Engineer: The target is gamma interferon inducible lysosomal thiol reductase from Rhabditida: MLNWILASVLVSCAYGQVVNVTIFTESQCPYCTRLLREQIWPFYVNRPGIMNLQVIPFGKGDCEYDYNRNFHCKCMHGPTECDLNRLQNCAISYFPRRHLGLITCIQGLSTLREAFSRCLSRLSVRTQSQRRYLRSVP

The starting minibinder is: EVVLTKEDYEGVKRILIGELPDDPDLYIAIIVDGNDVYFDLYDDDGDEAIIVISKEDLKKLAKVQ

A model of the two together, with the target as the first chain:
């Protein structure tokens, strides 16, 4: 009787801890950078298992199709932000277990070269798609 | 300023908190839409970060020590 009560308490604690959080970001937005680096990422790593985090890097700039039906978007902080947003999105696609750390590392950087050097250059790869992605970074 | 009125609009409640204490040009709006709560952090230049969490999950988060 007493052991079953203790087991019930332990099970209840385990079930009540996961929350789903979605964050829409821009790679060179200073407020996104402060949010991810100073609040979200530290909480995520220091309180494991509490938060199921989804980060969606996107630009709020104007988007249009050109005459060749290529989709083209302008980003709030210029074309480098578009490139870094794309790098963050590709990290989500190619590194599904490591993308949150990669997104946070890339966030707020000034160039693709800096992002590759600091965040991607020492990354171990397991698939051909990951290898091709890393080779395509200028 | 972001889009929706300060009052109910089709079941959406908006709470404009105004400038954050440490960043006077930075605003936060809290928007309740059904079971979803949006924290919309923005400035006058159009920089914006949006956090979405359900009401239920927000209650769980408030209990974390």

Analyst: All structures and outcomes here are computed rather than measured, with each effect drawn from a comparison of predicted interfaces.

Engineer: The first step makes D57I and K60M in the binder's second helix. What happens?

Analyst: The starting binder has no reliable placement on the target, so neither old residue has assignable contacts. The variant ranks worse. Trading two charges for hydrophobic side chains leaves the placement uncertain, and the start remains the parent sequence.

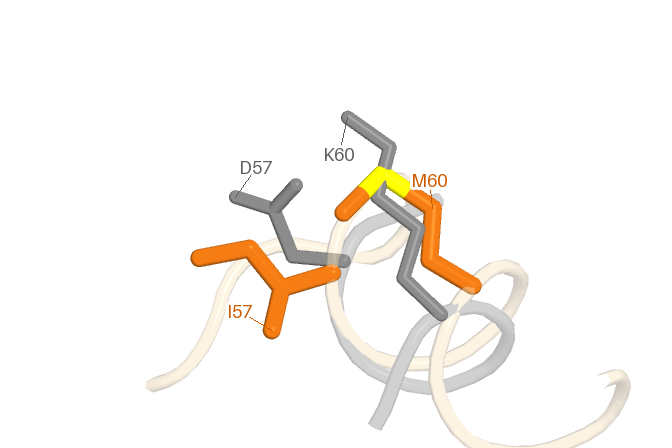
D57I and K60M, with the old binder laid onto the new pose, old side chains gray and new ones orange; target residues, blue in close-ups, are too distant to appear here. Only one of the repeated predictions is pictured each time, with dashes for its possible hydrogen bonds; a bond that most other predictions lack is treated as absent in the text.

Engineer: What about D23W in a binder loop, with D57L in helix 2?

Analyst: Neither aspartate has a known partner. Predicted affinity falls. The larger, nonpolar replacements bring no dependable pose, so contacts cannot explain the result.

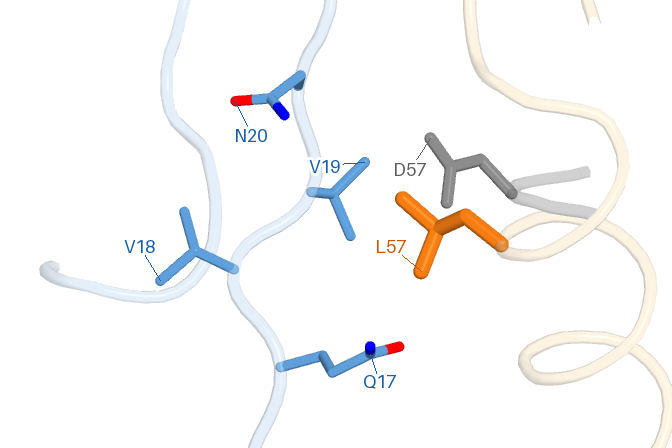
D57L with target residues Q17, V18, V19 and N20.

Engineer: And E48Y in a binder loop, plus L61I in helix 2?

Analyst: What the glutamate and leucine touch is unresolved. This pair underperforms in silico. One mutation swaps a charge for an aromatic ring and the other moves a side-chain branch, but the docking stays unclear.

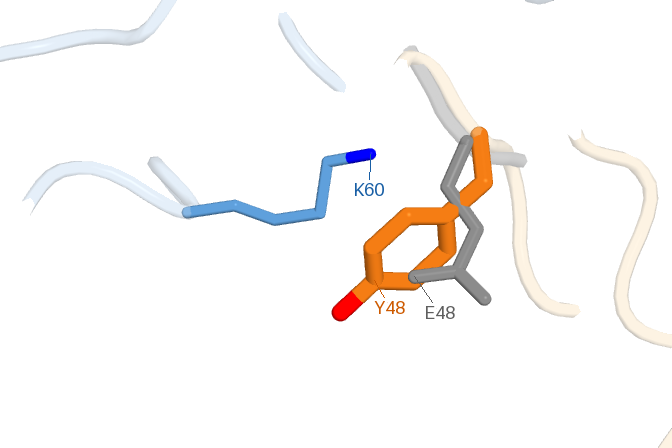
E48Y with the target's K60.

Engineer: How does the binder fare with D23E in a loop and I50S in strand 3?

Analyst: The old contacts are unknown, and the step is computed to be unfavorable. No trustworthy pose emerges. Serine suits a strand less well than isoleucine, which might contribute.

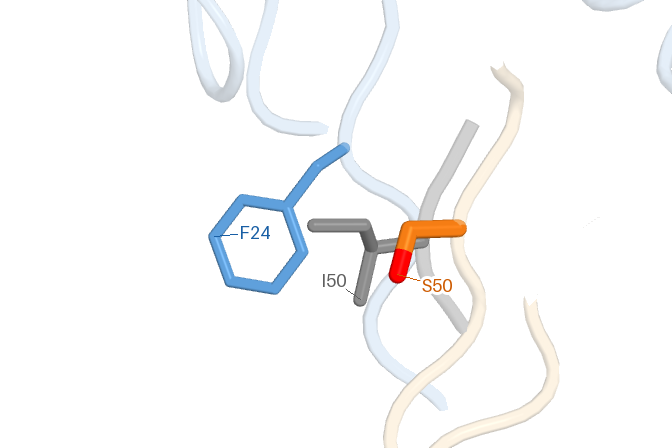
I50S with the target's F24.

Engineer: Suppose the binder takes I50L instead, with E48K in the preceding loop?

Analyst: Neither original residue can be located against the target. The combination ranks worse. It reverses a charge and reshapes a hydrophobic side chain, with no settled interface to show which matters.

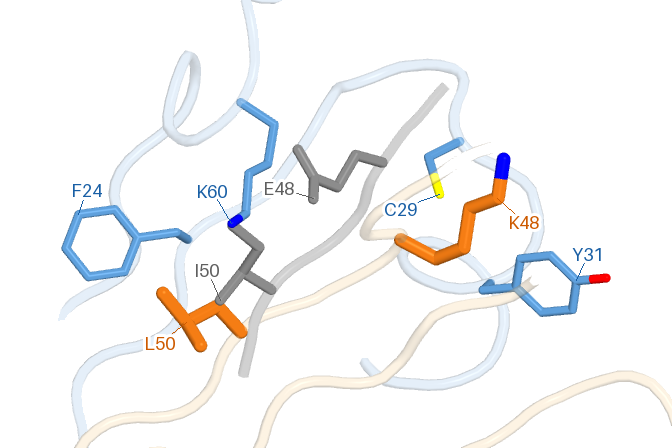
E48K and I50L with target residues F24, C29, Y31 and K60.

Engineer: What do G46A in that binder loop and I51K in strand 3 do?

Analyst: G46 and I51 have no established partners. Replacing them is predicted to be damaging. The pose remains doubtful, though a less flexible loop or a charge at a hydrophobic position could be costly.

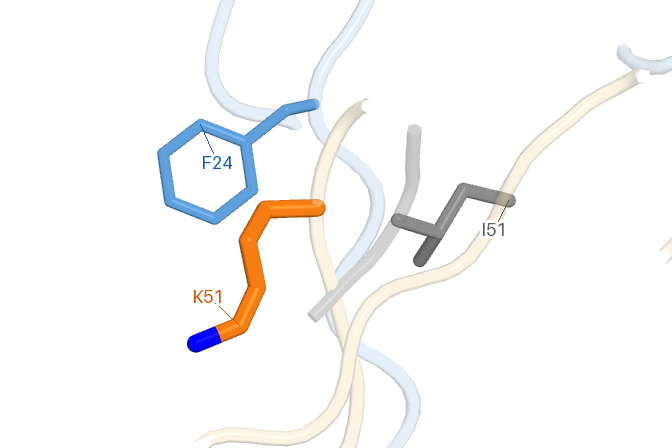
I51K with the target's F24, the old binder laid onto the new pose.

Engineer: Back in the binder's helix 2, what about D57L with K60F?

Analyst: The contacts of both charged residues are undefined. Predicted affinity drops. As in the first step, adding hydrophobic surface here does not settle the binder on a site.

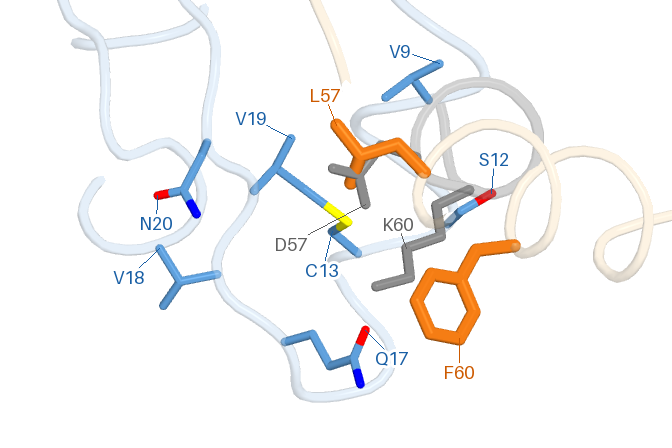
D57L and K60F with target residues including V9, C13, V18 and V19.

Engineer: And if D57L comes with the binder loop mutation D45I?

Analyst: Neither aspartate can be assigned a target neighbor. The variant underperforms in silico. It sheds two negative charges, but its placement is too uncertain to suggest a cause.

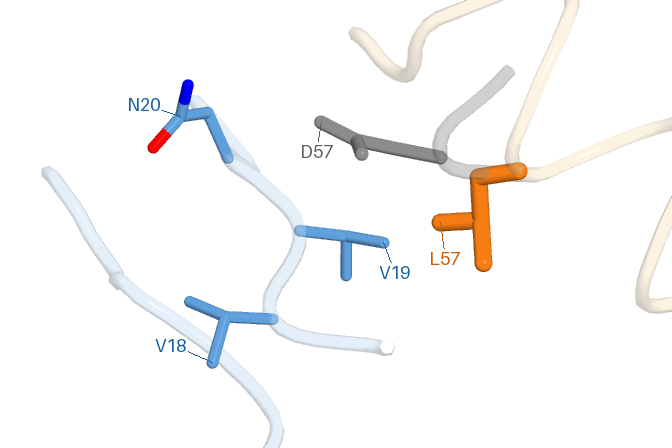
D57L with target residues V18, V19 and N20.

Engineer: How about D57E and L61D, both in the binder's helix 2?

Analyst: The original partners are unclear. These mutations are computed to be unfavorable, and the docking is still unresolved. Aspartate forms helices less readily than leucine, so L61D may weaken this one.

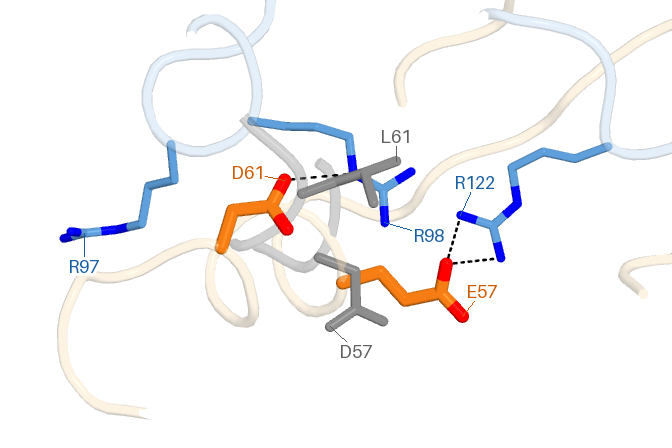
L61D and D57E with target residues R97, R98 and R122, the old binder laid onto the new pose.

Engineer: What follows from D47Y in the binder's loop and I51W in strand 3?

Analyst: There are no reliable contacts for D47 or I51. The design ranks worse. The two bulky aromatics yield no convincing pose, leaving the reason open.

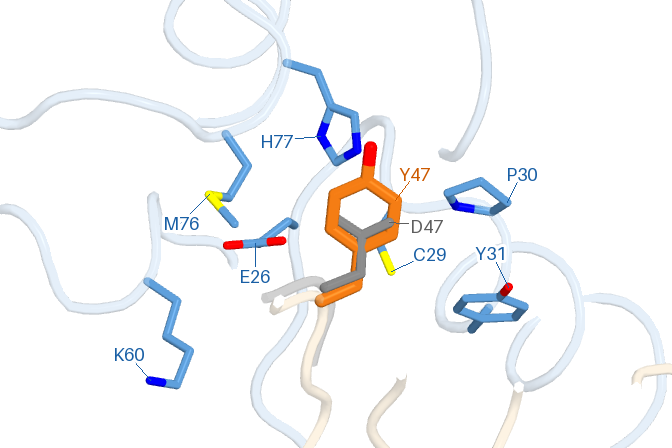
D47Y with target residues including C29, Y31, M76 and H77.

Engineer: In the same binder loop and strand, what about E48Q and I53T?

Analyst: Where the old side chains meet the target is unknown. Predicted affinity declines. The binder loses a charge and some hydrophobic bulk, without a clear pose to tie either to the outcome.

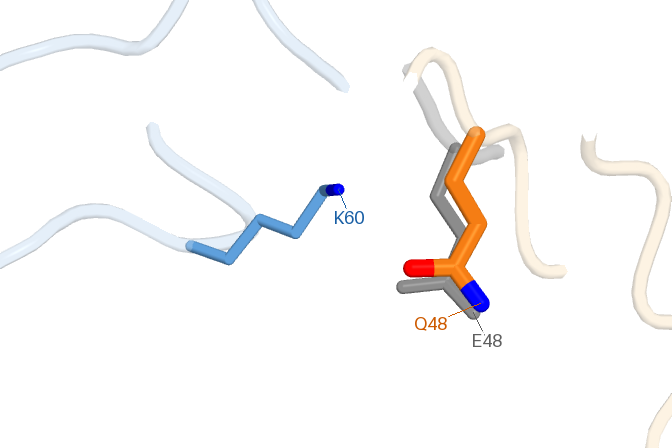
E48Q with the target's K60.

Engineer: And D43E in a binder loop, alongside S54G in strand 3?

Analyst: Neither D43 nor S54 has defined contacts. The step is predicted to be damaging. Placement stays ambiguous, although glycine's flexibility could loosen the strand.

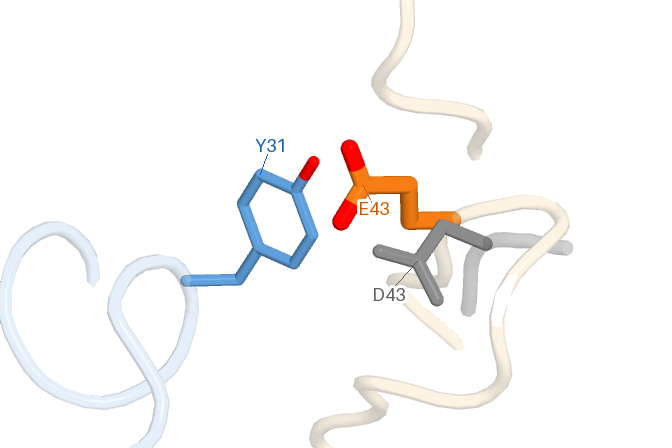
D43E with the target's Y31.

Engineer: What happens with E48M in the binder's loop and D57F in helix 2?

Analyst: The partners of both acids are undetermined. This variant underperforms in silico, so the start is still the parent sequence. There is no credible interface to account for the loss.

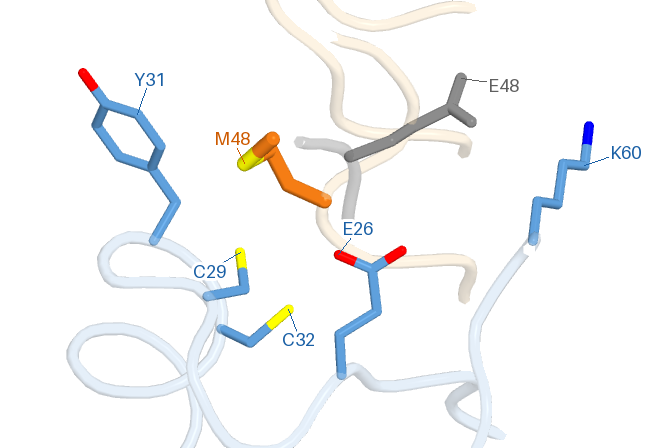
E48M with target residues E26, C29, Y31, C32 and K60.

Engineer: What about D47N and A49P, in the loop before the binder's strand 3?

Analyst: Neither the aspartate nor the alanine has identifiable contacts. The pair ranks better and becomes the parent sequence.

The binder now has a well-defined predicted pose. Its N47 rests against target C29 and Y31 and hydrogen-bonds to target H77, while its P49 sits against target Y31 and C32. Proline may stiffen the loop while offering a nonpolar ring to the tyrosine, and asparagine can hydrogen-bond without carrying a charge. Because they arrive together, neither gets sole credit.

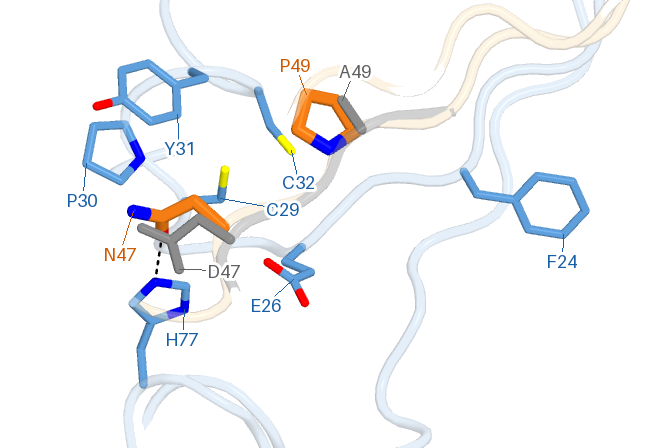
D47N and A49P with target residues including C29, Y31, C32 and H77.

Engineer: On that parent sequence, what do D23E and V52I do?

Analyst: Binder loop residue D23 touches and hydrogen-bonds to target Y31 and forms a salt bridge with target R34. In strand 3, binder V52 makes a backbone-to-backbone hydrogen bond with target T22 and lies against target F24.

Predicted affinity falls, and the mutations are dropped. I52 keeps both of valine's interactions, whereas E23 keeps the salt bridge but loses Y31. The longer acid may fit poorly beside the tyrosine, though a cost from the larger I52 cannot be excluded.

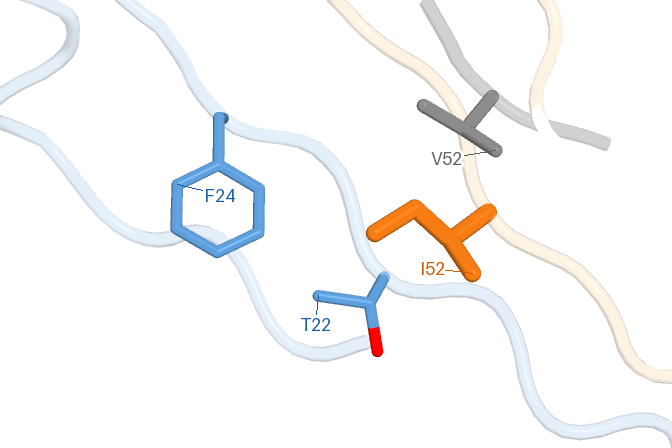
V52I with target residues T22 and F24.

Engineer: How about I17M in the binder's helix 1 and E19D in the following loop?

Analyst: Neither old residue touches the target consistently. The variant outperforms the parent sequence in silico by a wide margin and replaces it.

Binder M17 meets target L35, and binder D19 makes a backbone hydrogen bond to target R34. Elsewhere, binder I15, L41 and I51 gain contacts with target F43, Y31 and I40, respectively. Binder D23 loses its salt bridge to R34, and I51 leaves L35. Flexible methionine and the shorter acid may let the binder settle more snugly across this hydrophobic surface, but their contributions cannot be separated.

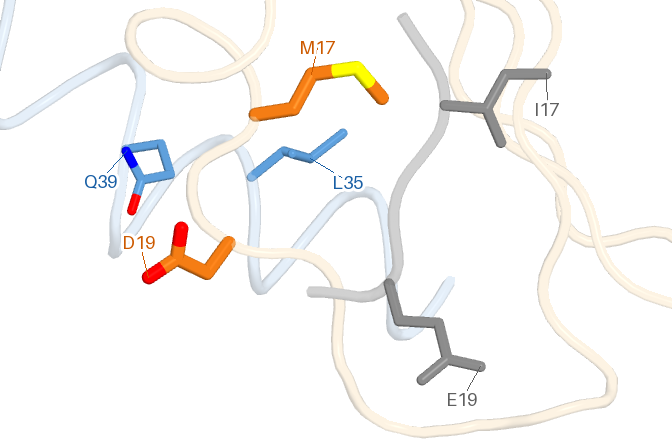
I17M and E19D with target residues L35 and Q39, the old binder laid onto the new pose.

Engineer: With those in place, what comes of D57L and L61W in helix 2?

Analyst: Binder D57 contacts target V19 and hydrogen-bonds to the backbone of target N20. Binder L61 nestles against target V19 and F43.

The step is predicted to be severely damaging and is not kept. The binder can no longer be placed reliably. Leucine's side chain cannot make aspartate's hydrogen bond, and tryptophan may be too large for the space L61 fills. Either or both could be responsible.

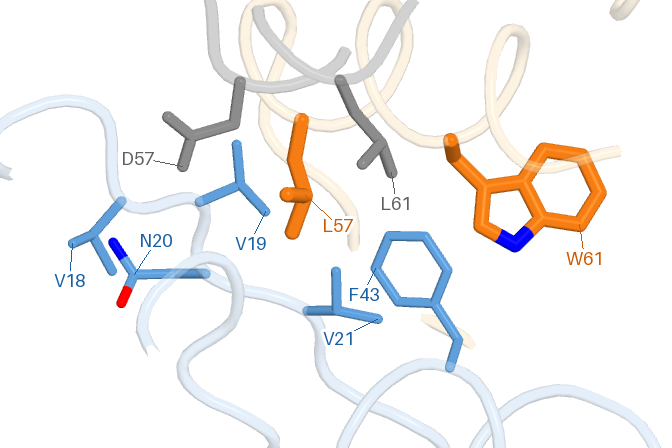
L61W and D57L with target residues including V19, N20 and F43, the variant laid onto the earlier design's pose.

Engineer: What about V3E near the binder's N-terminus and G11R in helix 1?

Analyst: Neither position has a lasting target contact. The mutations are predicted to be tolerated, ranking about level with the parent sequence, which stays. The new residues also make no steady contact, which probably explains why their charges matter little. Elsewhere, binder L16 picks up target I40, while binder I51 shifts from target I40 to L35.

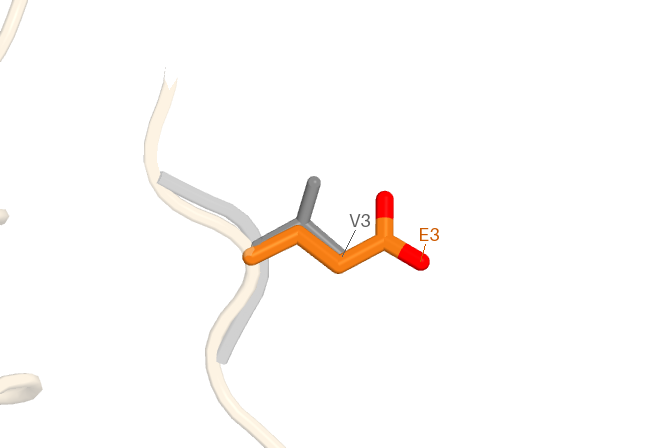
V3E, with no target residue near enough to be drawn.

Engineer: And the binder loop mutations L26T and N47D?

Analyst: L26 leans on target Y31, while N47 contacts target C29 and Y31 and hydrogen-bonds to target H77. Predicted affinity is essentially unchanged, and the parent sequence is retained.

T26 still meets Y31, but D47 only grazes target E26 and M76. Binder P21 gains contact with Y31 as binder D43 loses it, and binder I51 loses target I40. The asparagine's contacts thus seem dispensable in this setting. That hints that A49P matters more in the earlier pair, although no variant isolates it.

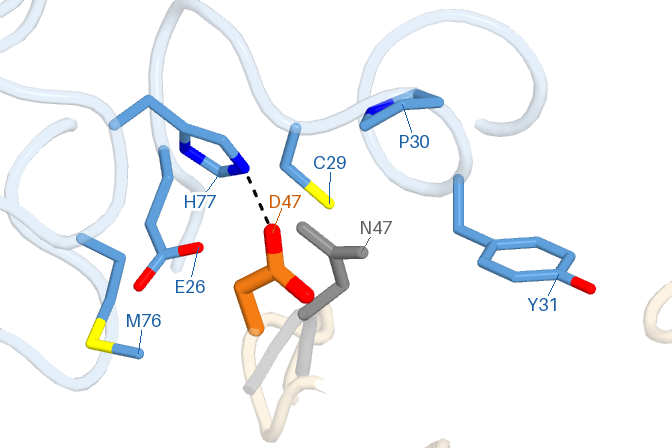
N47D with target residues including E26, Y31, M76 and H77.

Engineer: Which design is best overall?

Analyst: The one carrying I17M, E19D, D47N and A49P, which ranks far better than the start and has a confidently predicted interface: EVVLTKEDYEGVKRILMGDLPDDPDLYIAIIVDGNDVYFDLYDDDGNEPIIVISKEDLKKLAKVQ

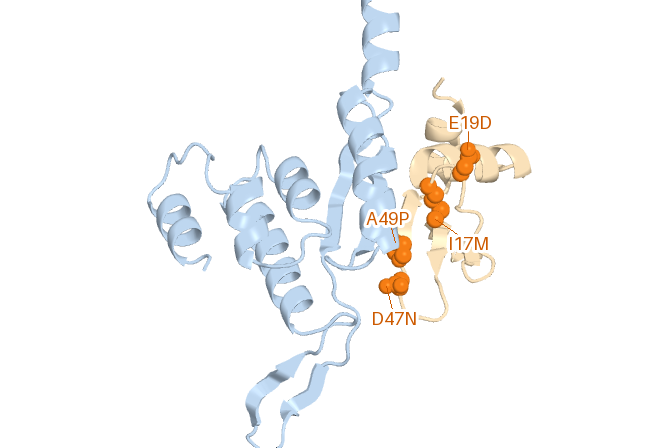
The final complex, with the target pale blue, the binder pale orange and side chains that differ from the start as orange spheres.

Engineer: So what does this target want from a binder?

Analyst: The predictions favor a strand that pairs with the target's own, through backbone hydrogen bonds from binder I50 and V52 to target F24 and T22. Hydrophobic side chains surround that pairing. Binder I51 meets target I23 and I40, binder L16 and I53 meet target V21, and binder I15 and L61 meet target F43.

They also favor covering target Y31, here with binder D23, L26, L41, D43, N47 and P49. The computed gains come from proline at binder position 49 with asparagine at 47, and from methionine at 17 with aspartate at 19, though 47 and 26 appear to allow some variation. Polar links complete the modelled interface: binder D23 to target Y31, binder D57 to the backbone of target N20, and a salt bridge from binder E48 to target K60.

The predictions argue against replacing binder D23, E48 or D57, and against changing the aliphatic residues at 50 through 53 or at 61. Every variant doing so ranks worse, although all carry paired mutations and most lack a reliable pose. Simply adding hydrophobic bulk is not favored. The preferred pattern is medium-sized nonpolar side chains on the target's hydrophobic patches, with acids kept where they have polar partners.